Nanobody mutations at a modeled interface with a PemK/MazF family toxin

The target was a type II toxin-antitoxin system toxin of the PemK/MazF family, from the Terrabacteria group. The site spanned strands and adjoining loops, where hydrophobic side chains lay among polar and charged ones. All structures were computed rather than measured, so every effect on binding should be read as a prediction.

Target sequence: MSQLLRGRIYRALPAGFDVDHYFVVVSNNARNRALPSVLAVRLTTRPKPVLSSIVEIPPDEVLSGRAVCDDVYELWDDEVRQDVGALSPATIRAIGEGLQAALGL

Starting nanobody (VHH) sequence: QVQLVESGGGLVQPGGSLRLSCVDSRSIDIRLIHNWYRQAPGKERELVAALFPNGSTNYADSVKGRFTISRDNAKNTVYLQMRDLKPEDTAVYYCNLESVSDVGNAPWGQGTQVTVSS

Backbone model:
Amino acid sequence: MSQLLRGRIYRALPAGFDVDHYFVVVSNNARNRALPSVLAVRLTTRPKPVLSSIVEIPPDEVLSGRAVCDDVYELWDDEVRQDVGALSPATIRAIGEGLQAALGL
Amino acid sequence: QVQLVESGGGLVQPGGSLRLSCVDSRSIDIRLIHNWYRQAPGKERELVAALFPNGSTNYADSVKGRFTISRDNAKNTVYLQMRDLKPEDTAVYYCNLESVSDVGNAPWGQGTQVTVSS
């Protein structure tokens, strides 16, 4: 059962990566408590096309850049290196809208 | 190549204090994550403290309440204030700068040795 929480940023090294990256957990907490892993999207500062599925993280958050809702990753608790902090409710809502855009919901 | 210089280490008794400094010859980029790591002999390098662009901080559990990371932009310096030092804190301490997309790409400097013994 995962202890990771929706709306928090974690520094982690999941399978398929060779260096740590920063991820925002996007899966709901009831599901997170019931299963051993969570679903997350990666933060980046690299240039990206303008799409509603690529959500800007404002500079007043703990980390800024973009959340790429087009790429959903599975994270396990033992892959997490650091619990960075929570995003604001407004930014979490914006990421939810980006996931809806990516998934056609 | 990034040139970060760590200093302020030394020999200290248990319960003592040290303040480490990390100077960037180019200027502090406040958009980056400023980290302190340490590496004890025979152990892997571990993240000790982080200072994020919004000013918030994060610490390893082993140092919480004893270590404080801070930044002085006028002096291009990041500090690690260490209090209540324990023998387990003995290590070479390193600073680095990371962006969200560049974790692990910066070269390490020489570090500064902290030795806690009676």
């Amino acid at each position: 059962m995962s202890q990771l929480l929706r709306g928090r940023i974690y520094r982690a090294l999941p399978a398929g990566f060779d260096v740590d990256h920063y991820f925002v957990v996007v899966s709901n907490n009831a599901r997170n408590r019931a299963l051993p892993s969570v679903l997350a999207v990666r933060l980046t500062t690299r240039p990206k096309p303008v799409l509603s599925s690529i959500v800007e993280i404002p500079p007043d958050e703990v980390l800024s850049g973009r959340a790429v809702c087009d790429d959903v990753y599975e994270l396990w608790d033992d892959e997490v290196r650091q619990d960075v902090g929570a995003l604001s409710p407004a930014t979490i809502r914006a990421i939810g809208e980006g996931l809806q855009a990516a998934l056609g919901l | 190549q990034v040139q970060l210089v760590e200093s302020g280490g030394g020999l200290v008794q248990p319960g003592g204090s040290l303040r480490l400094s990390c100077v960037d010859s180019r200027s502090i980029d406040i958009r980056l994550i400023h980290n302190w790591y340490r590496q004890a002999p025979g152990k892997e390098r571990e993240l000790v403290a982080a200072l994020f662009p919004n000013g918030s901080t994060n610490y390893a559990d082993s140092v919480k309440g004893r270590f404080t990371i801070s930044r002085d932009n006028a002096k291009n310096t990041v500090y690690l204030q260490m209090r209540d030092l324990k023998p387990e804190d003995t290590a070479v301490y390193y600073c680095n700068l990371e962006s969200v997309s560049d974790v692990g790409n910066a070269p390490w400097g020489q570090g500064t040795q902290v030795t806690v013994s009676s």

Numbering runs sequentially along each chain and follows no antibody scheme. In the starting model, binder I33 and V100 lay against a hydrophobic patch around target Y22 and L63, while CDR2 covered target V62 and reached Q82 through V84. Binder Y37 and E98 engaged target R11, and binder S101 hydrogen-bonded to target T44 and T45. Each variant was made from, and compared with, the best design so far, called the template. All mutations were in the binder.

With N58F, predicted binding came out far weaker than for the template. In CDR2, N58 had hydrogen-bonded to target Q82 and the backbone of target D83, whereas the variant could not be placed reliably on the target. A phenyl ring cannot make such bonds and was probably too bulky for this polar strand.

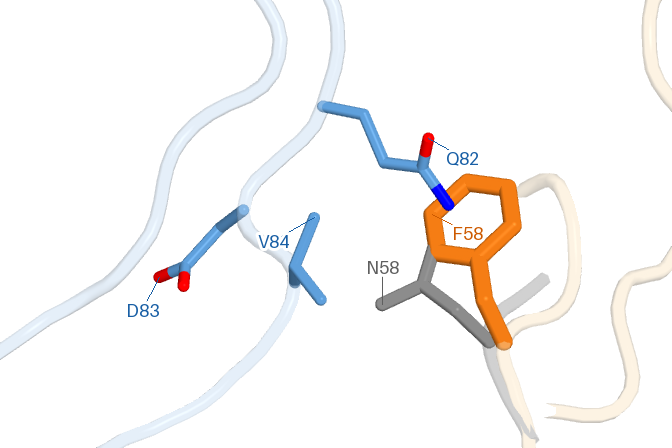
N58F beside target Q82, D83 and V84, with the old side chain in gray, the new one in orange and target residues in blue. In every panel, a dashed line is a polar contact in that particular model; the text counts only contacts that most of the models share.

Applied to the template, V103P disfavored binding in the model. The CDR3 valine had rested against target D20 and Y22, and the proline met target H21 and Y22 instead. New contacts with target Q82 and R46 appeared elsewhere, but binder V100 lost target Y22. Proline restricts the backbone and may have shifted the loop on the hydrophobic patch.

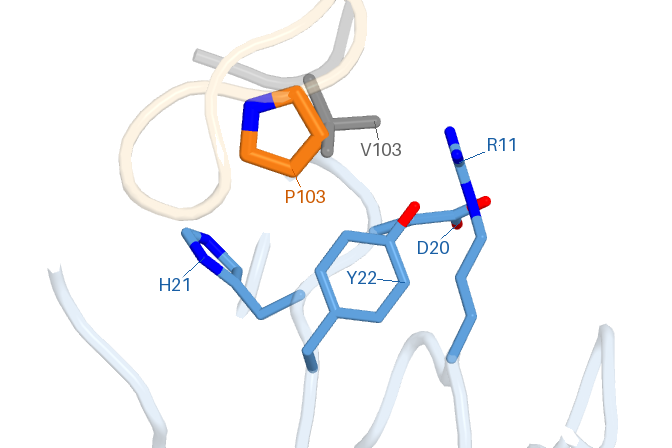
V103P with target D20, H21 and Y22.

Introduced into the template, I33F produced a large predicted loss in binding. The CDR1 isoleucine had fitted against target Y22 and L63, and no dependable complex emerged with phenylalanine. Both residues are hydrophobic, so the size and shape of the ring were the likelier problem.

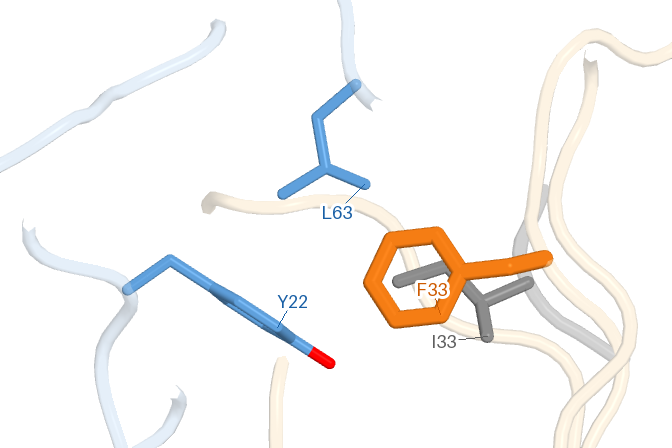
I33F with target Y22 and L63.

N54H+S56T left the binder's computed hold on the target much looser. In CDR2, N54 had lain against target E61 and V62, while S56 only grazed V62. The variant's placement was uncertain. Both substitutions added bulk near one target loop, but their effects could not be separated.

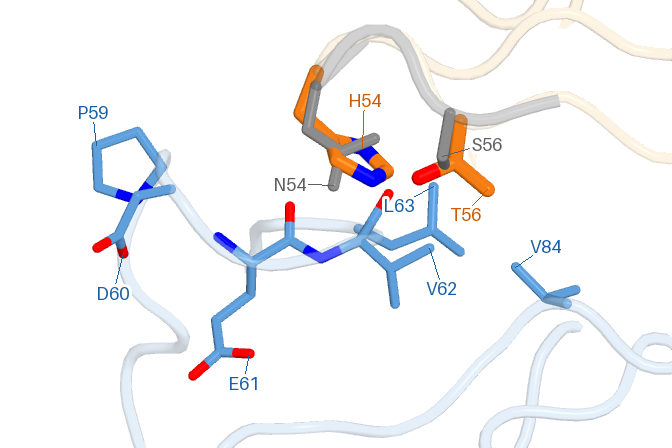
N54H+S56T near target E61, V62 and L63.

With F52Y+P53K, modeled binding came out stronger than for the template. In CDR2, F52 had contacted target V62, L63 and V84; the tyrosine kept V62 and V84 and added a hydrogen bond to target Q82. P53 had only brushed the target, whereas K53 lay along target P59 and L63 and hydrogen-bonded to target S64 and the P59 backbone. Its main chain also bonded to that of target V62, plausibly because lysine has the backbone NH that proline lacks.

Elsewhere, binder L47 reached target Q82 and binder S99 bonded to target T45, while binder N54 lost target E61 and binder N58 lost its bond to Q82. The pair was carried forward as the new template.

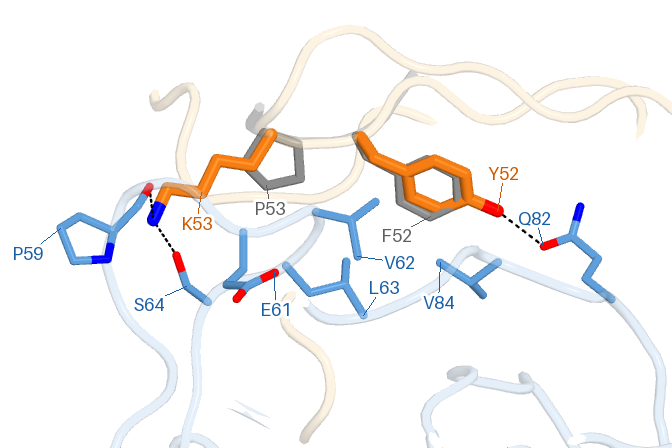
F52Y+P53K with target P59, V62, L63, S64, Q82 and V84.

Applied to this template, I33V was predicted to disfavor binding. Isoleucine had sat firmly against target Y22, but valine, one carbon shorter, only skimmed Y22 and L63. Together with I33F, this suggested a space that isoleucine filled without crowding.

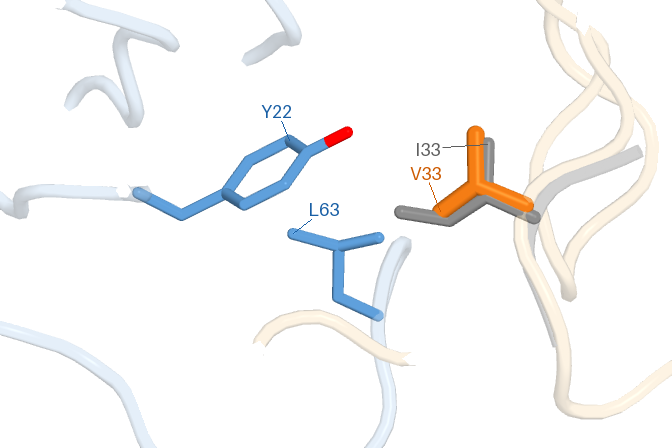
I33V with target Y22 and L63.

Introduced into the template, K53G+E98P produced a large computed loss in binding. Glycine removed the side chain that had engaged target P59, L63 and S64, and proline removed the CDR3 carboxylate that had formed a salt bridge with target R11. No reliable binding mode was found, and either mutation could have been responsible.

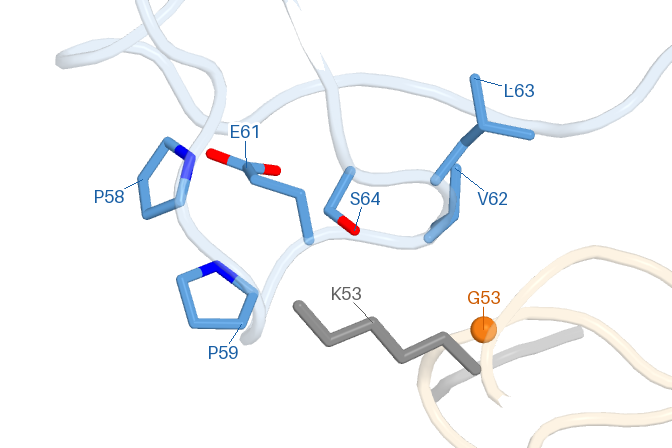
K53G, from K53G+E98P, with target P59, V62, L63 and S64.

N54T+N105S left the predicted hold on the target much looser. T54 contacted target V62 as the asparagine had, and in CDR3 the faint contact of N105 with target R46 faded with serine. Binder K53 lost its main-chain bond to target V62, and binder S101 lost the bond from its backbone to target R46. The penalty may therefore have arisen through neighboring residues.

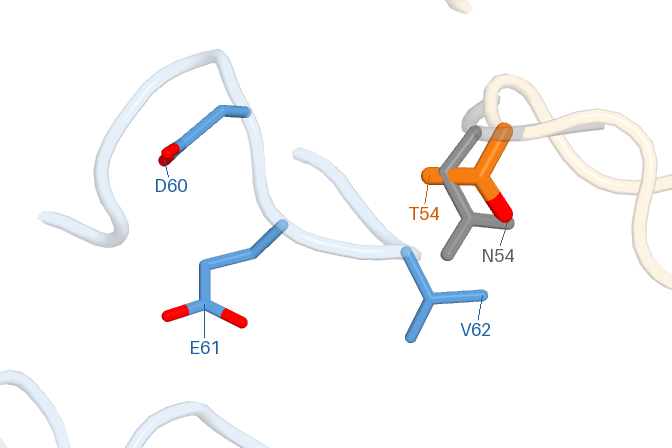
N54T, from N54T+N105S, with target D60, E61 and V62.

With S56Y+S101T, computed binding came out far weaker than for the template. S56 had been marginal to the interface, near target V62, but S101 in CDR3 had hydrogen-bonded to target T44, T45 and R46. The variant had no well-defined position on the target. Threonine keeps a hydroxyl, so its added methyl group or the large ring at position 56 may have interfered.

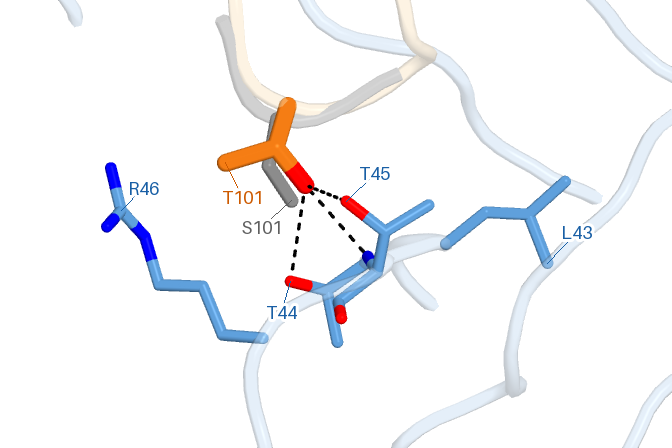
S101T, from S56Y+S101T, with target T44, T45 and R46.

Applied to the template, V100Y strongly disfavored predicted binding. This CDR3 valine had nestled among target Y22, L43, T44 and L63, and the tyrosine variant could not be docked with confidence. The largely hydrophobic recess probably had no room for an aromatic ring.

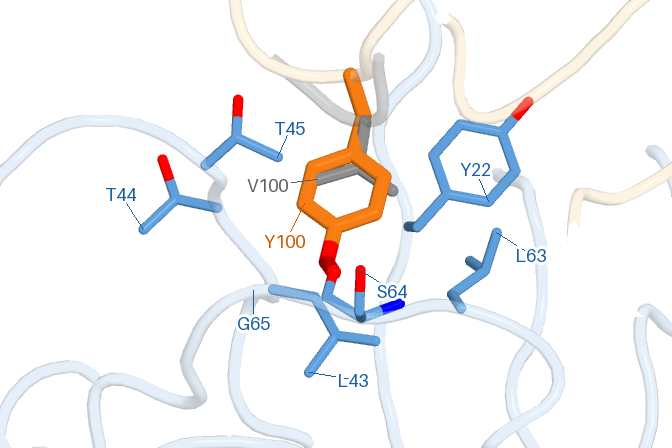
V100Y with target Y22, L43, T44 and L63.

Introduced into the template, S101Y produced a large modeled loss in binding. The serine's bonds to target T44, T45 and R46 gave way to an unresolved interface. Tyrosine carries its hydroxyl much farther from the backbone, which likely ruled out the close approach that serine allowed.

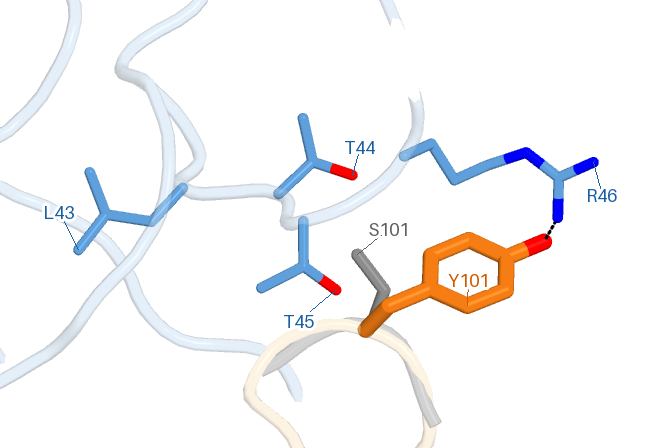
S101Y with target T44, T45 and R46.

R31S left the predicted hold on the target tighter. At this CDR1 position, arginine and serine alike made only glancing contact with target S64, so the contacts did not explain the gain. The mutation was retained in the template.

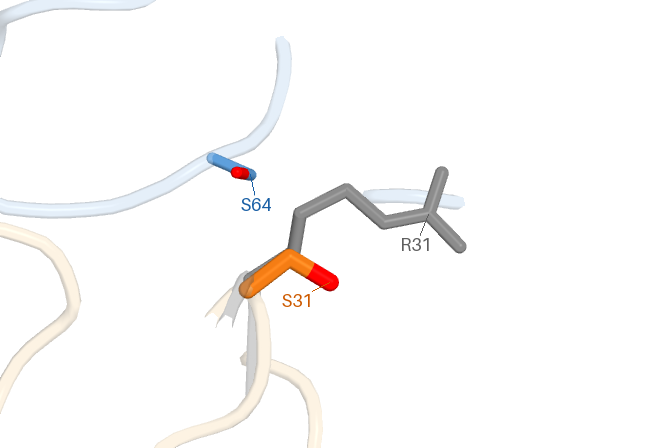
R31S beside target S64.

With N54Q+V103P, predicted binding came out far weaker than for the updated template. N54 had contacted only target V62, while the longer glutamine also reached target D60 and E61 and bonded to the P59 backbone. P103 added target D20 to the valine's contact with Y22.

Binder E98 gained a hydrogen bond to target Y22 and binder D102 a salt bridge with target R46. Binder S99 lost its packing against target T45, and binder S101 exchanged one bond to R46 for another. A wider contact network thus did not ensure better predicted binding. The proline may have contributed, since it had been unfavorable alone.

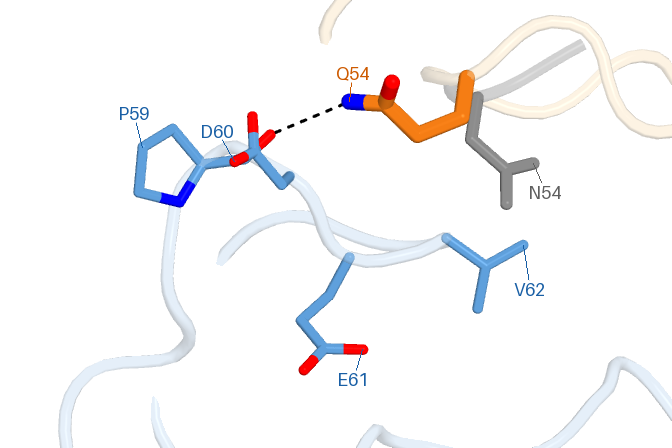
N54Q, from N54Q+V103P, with target P59, D60, E61 and V62.

Applied to the template, N58S+Y59R favored binding in the model. In CDR2, serine preserved the asparagine's contact with target Q82 and its bond to the target D83 backbone, consistent with a compact polar residue suiting this strand. Binder Y59 had made no lasting contact, and the arginine only approached Q82, while binder V103 gained contact with target D20. These modest changes did not show which mutation mattered, and both entered the template.

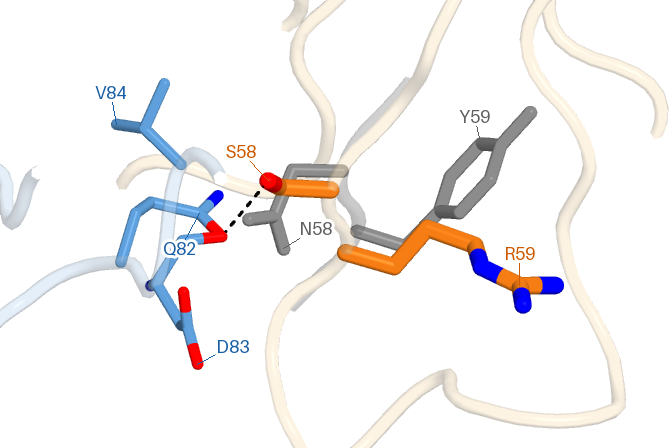
N58S+Y59R with target Q82, D83 and V84.

Introduced into this template, Y52H+K53G produced a large predicted loss in binding. Histidine put a smaller, more polar ring where tyrosine had covered target V62 and V84, and glycine removed the lysine's reach to target P59, L63 and S64. The complex could not be modeled reliably. The outcome resembled that of the earlier K53G variant, although neither isolated the glycine.

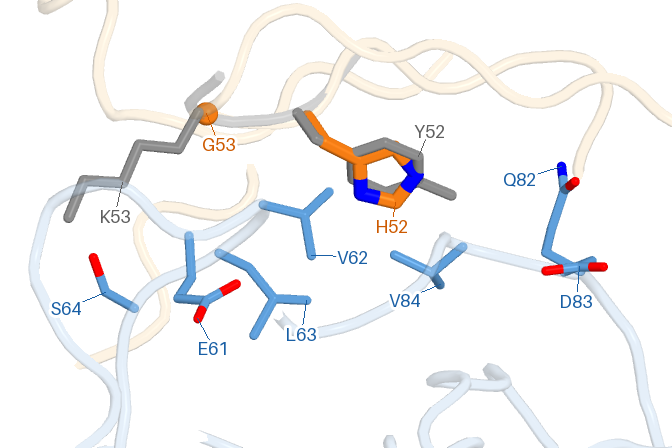
Y52H+K53G, laid onto the earlier design's pose, with target V62, L63, S64 and V84.

K53M+V103R left the modeled hold on the target much looser. Methionine kept the main-chain bond to target V62 and the contact with target L63, but lost target P59 and S64, as might be expected without lysine's amino group. Like the valine, R103 contacted target D20; it also bonded to that residue's backbone and reached target V19, but brought its positive charge near target R11.

Binder S58 traded its bond to target D83 for one to Q82, and binder S99 lost its bond to target T45, although binder R59 and V100 gained contacts. Both the missing lysine bonds and charge repulsion were plausible causes.

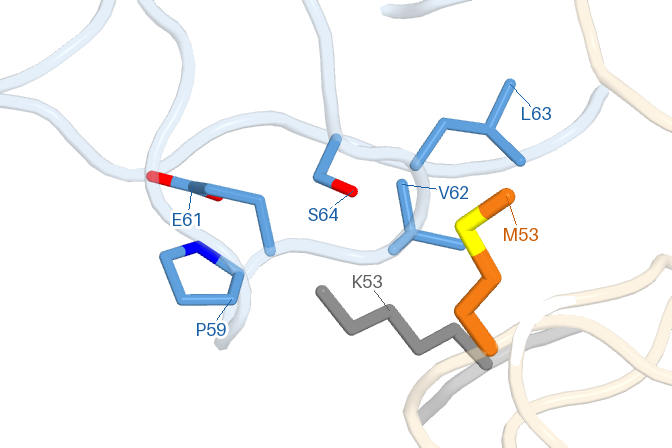
K53M, from K53M+V103R, with target P59, V62, L63 and S64.

With Y52F, predicted binding came out weaker than for the template. Both rings lay against target V62 and V84, and the tyrosine's earlier bond to target Q82 was no longer evident in this template. This single reversion indicated that the hydroxyl was useful, though the contacts did not reveal why.

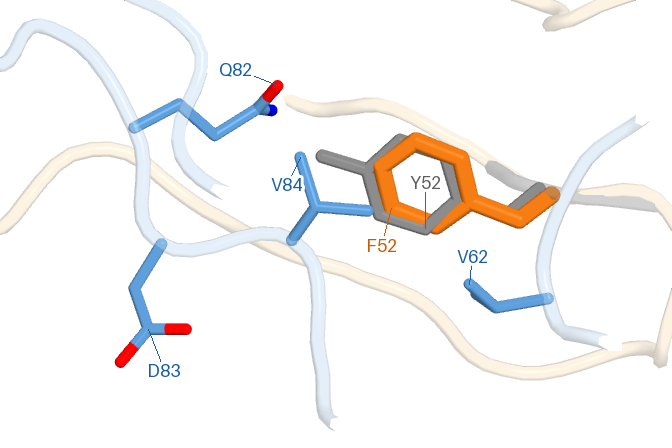
Y52F with target V62, Q82 and V84.

The best design overall carried R31S+F52Y+P53K+N58S+Y59R. Its predicted binding was far stronger than that of the starting nanobody, and its interface was modeled with confidence.

Final sequence: QVQLVESGGGLVQPGGSLRLSCVDSRSIDISLIHNWYRQAPGKERELVAALYKNGSTSRADSVKGRFTISRDNAKNTVYLQMRDLKPEDTAVYYCNLESVSDVGNAPWGQGTQVTVSS

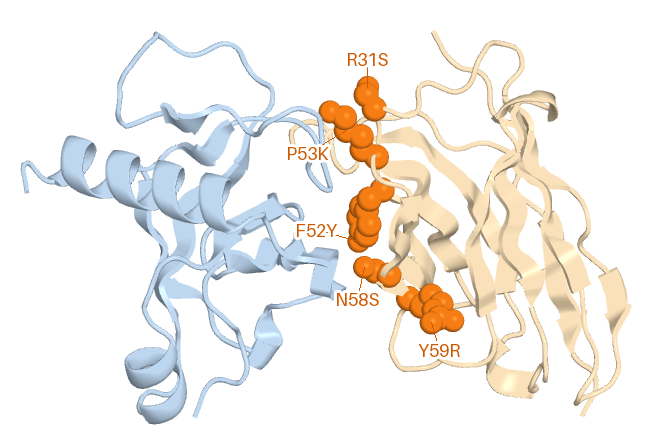
The final complex, with the target in pale blue, the binder in pale orange and the side chains that differ from the start as orange spheres.

The predictions favored closely fitting aliphatic residues, binder I33 and V100, on the patch around target Y22 and L63. They favored tyrosine at binder position 52 over target V62 and V84, and lysine at 53, which combined packing with hydrogen bonds along the target loop from P59 to S64. Small polar residues suited the hydrogen-bonding sites, with binder S58 at the target D83 backbone and binder S101 at target T44 and T45. The best design also kept binder Y37 and the acidic E98 against target R11, and serine was preferred to arginine at binder position 31.

The predictions argued against aromatic replacements at binder positions 33, 58, 100 and 101, shortening I33, removing the Y52 hydroxyl, and proline at 103. Replacing binder K53, N54 or E98, or placing a positive charge near target R11, also appeared unfavorable, but only in paired mutations whose individual effects remained uncertain.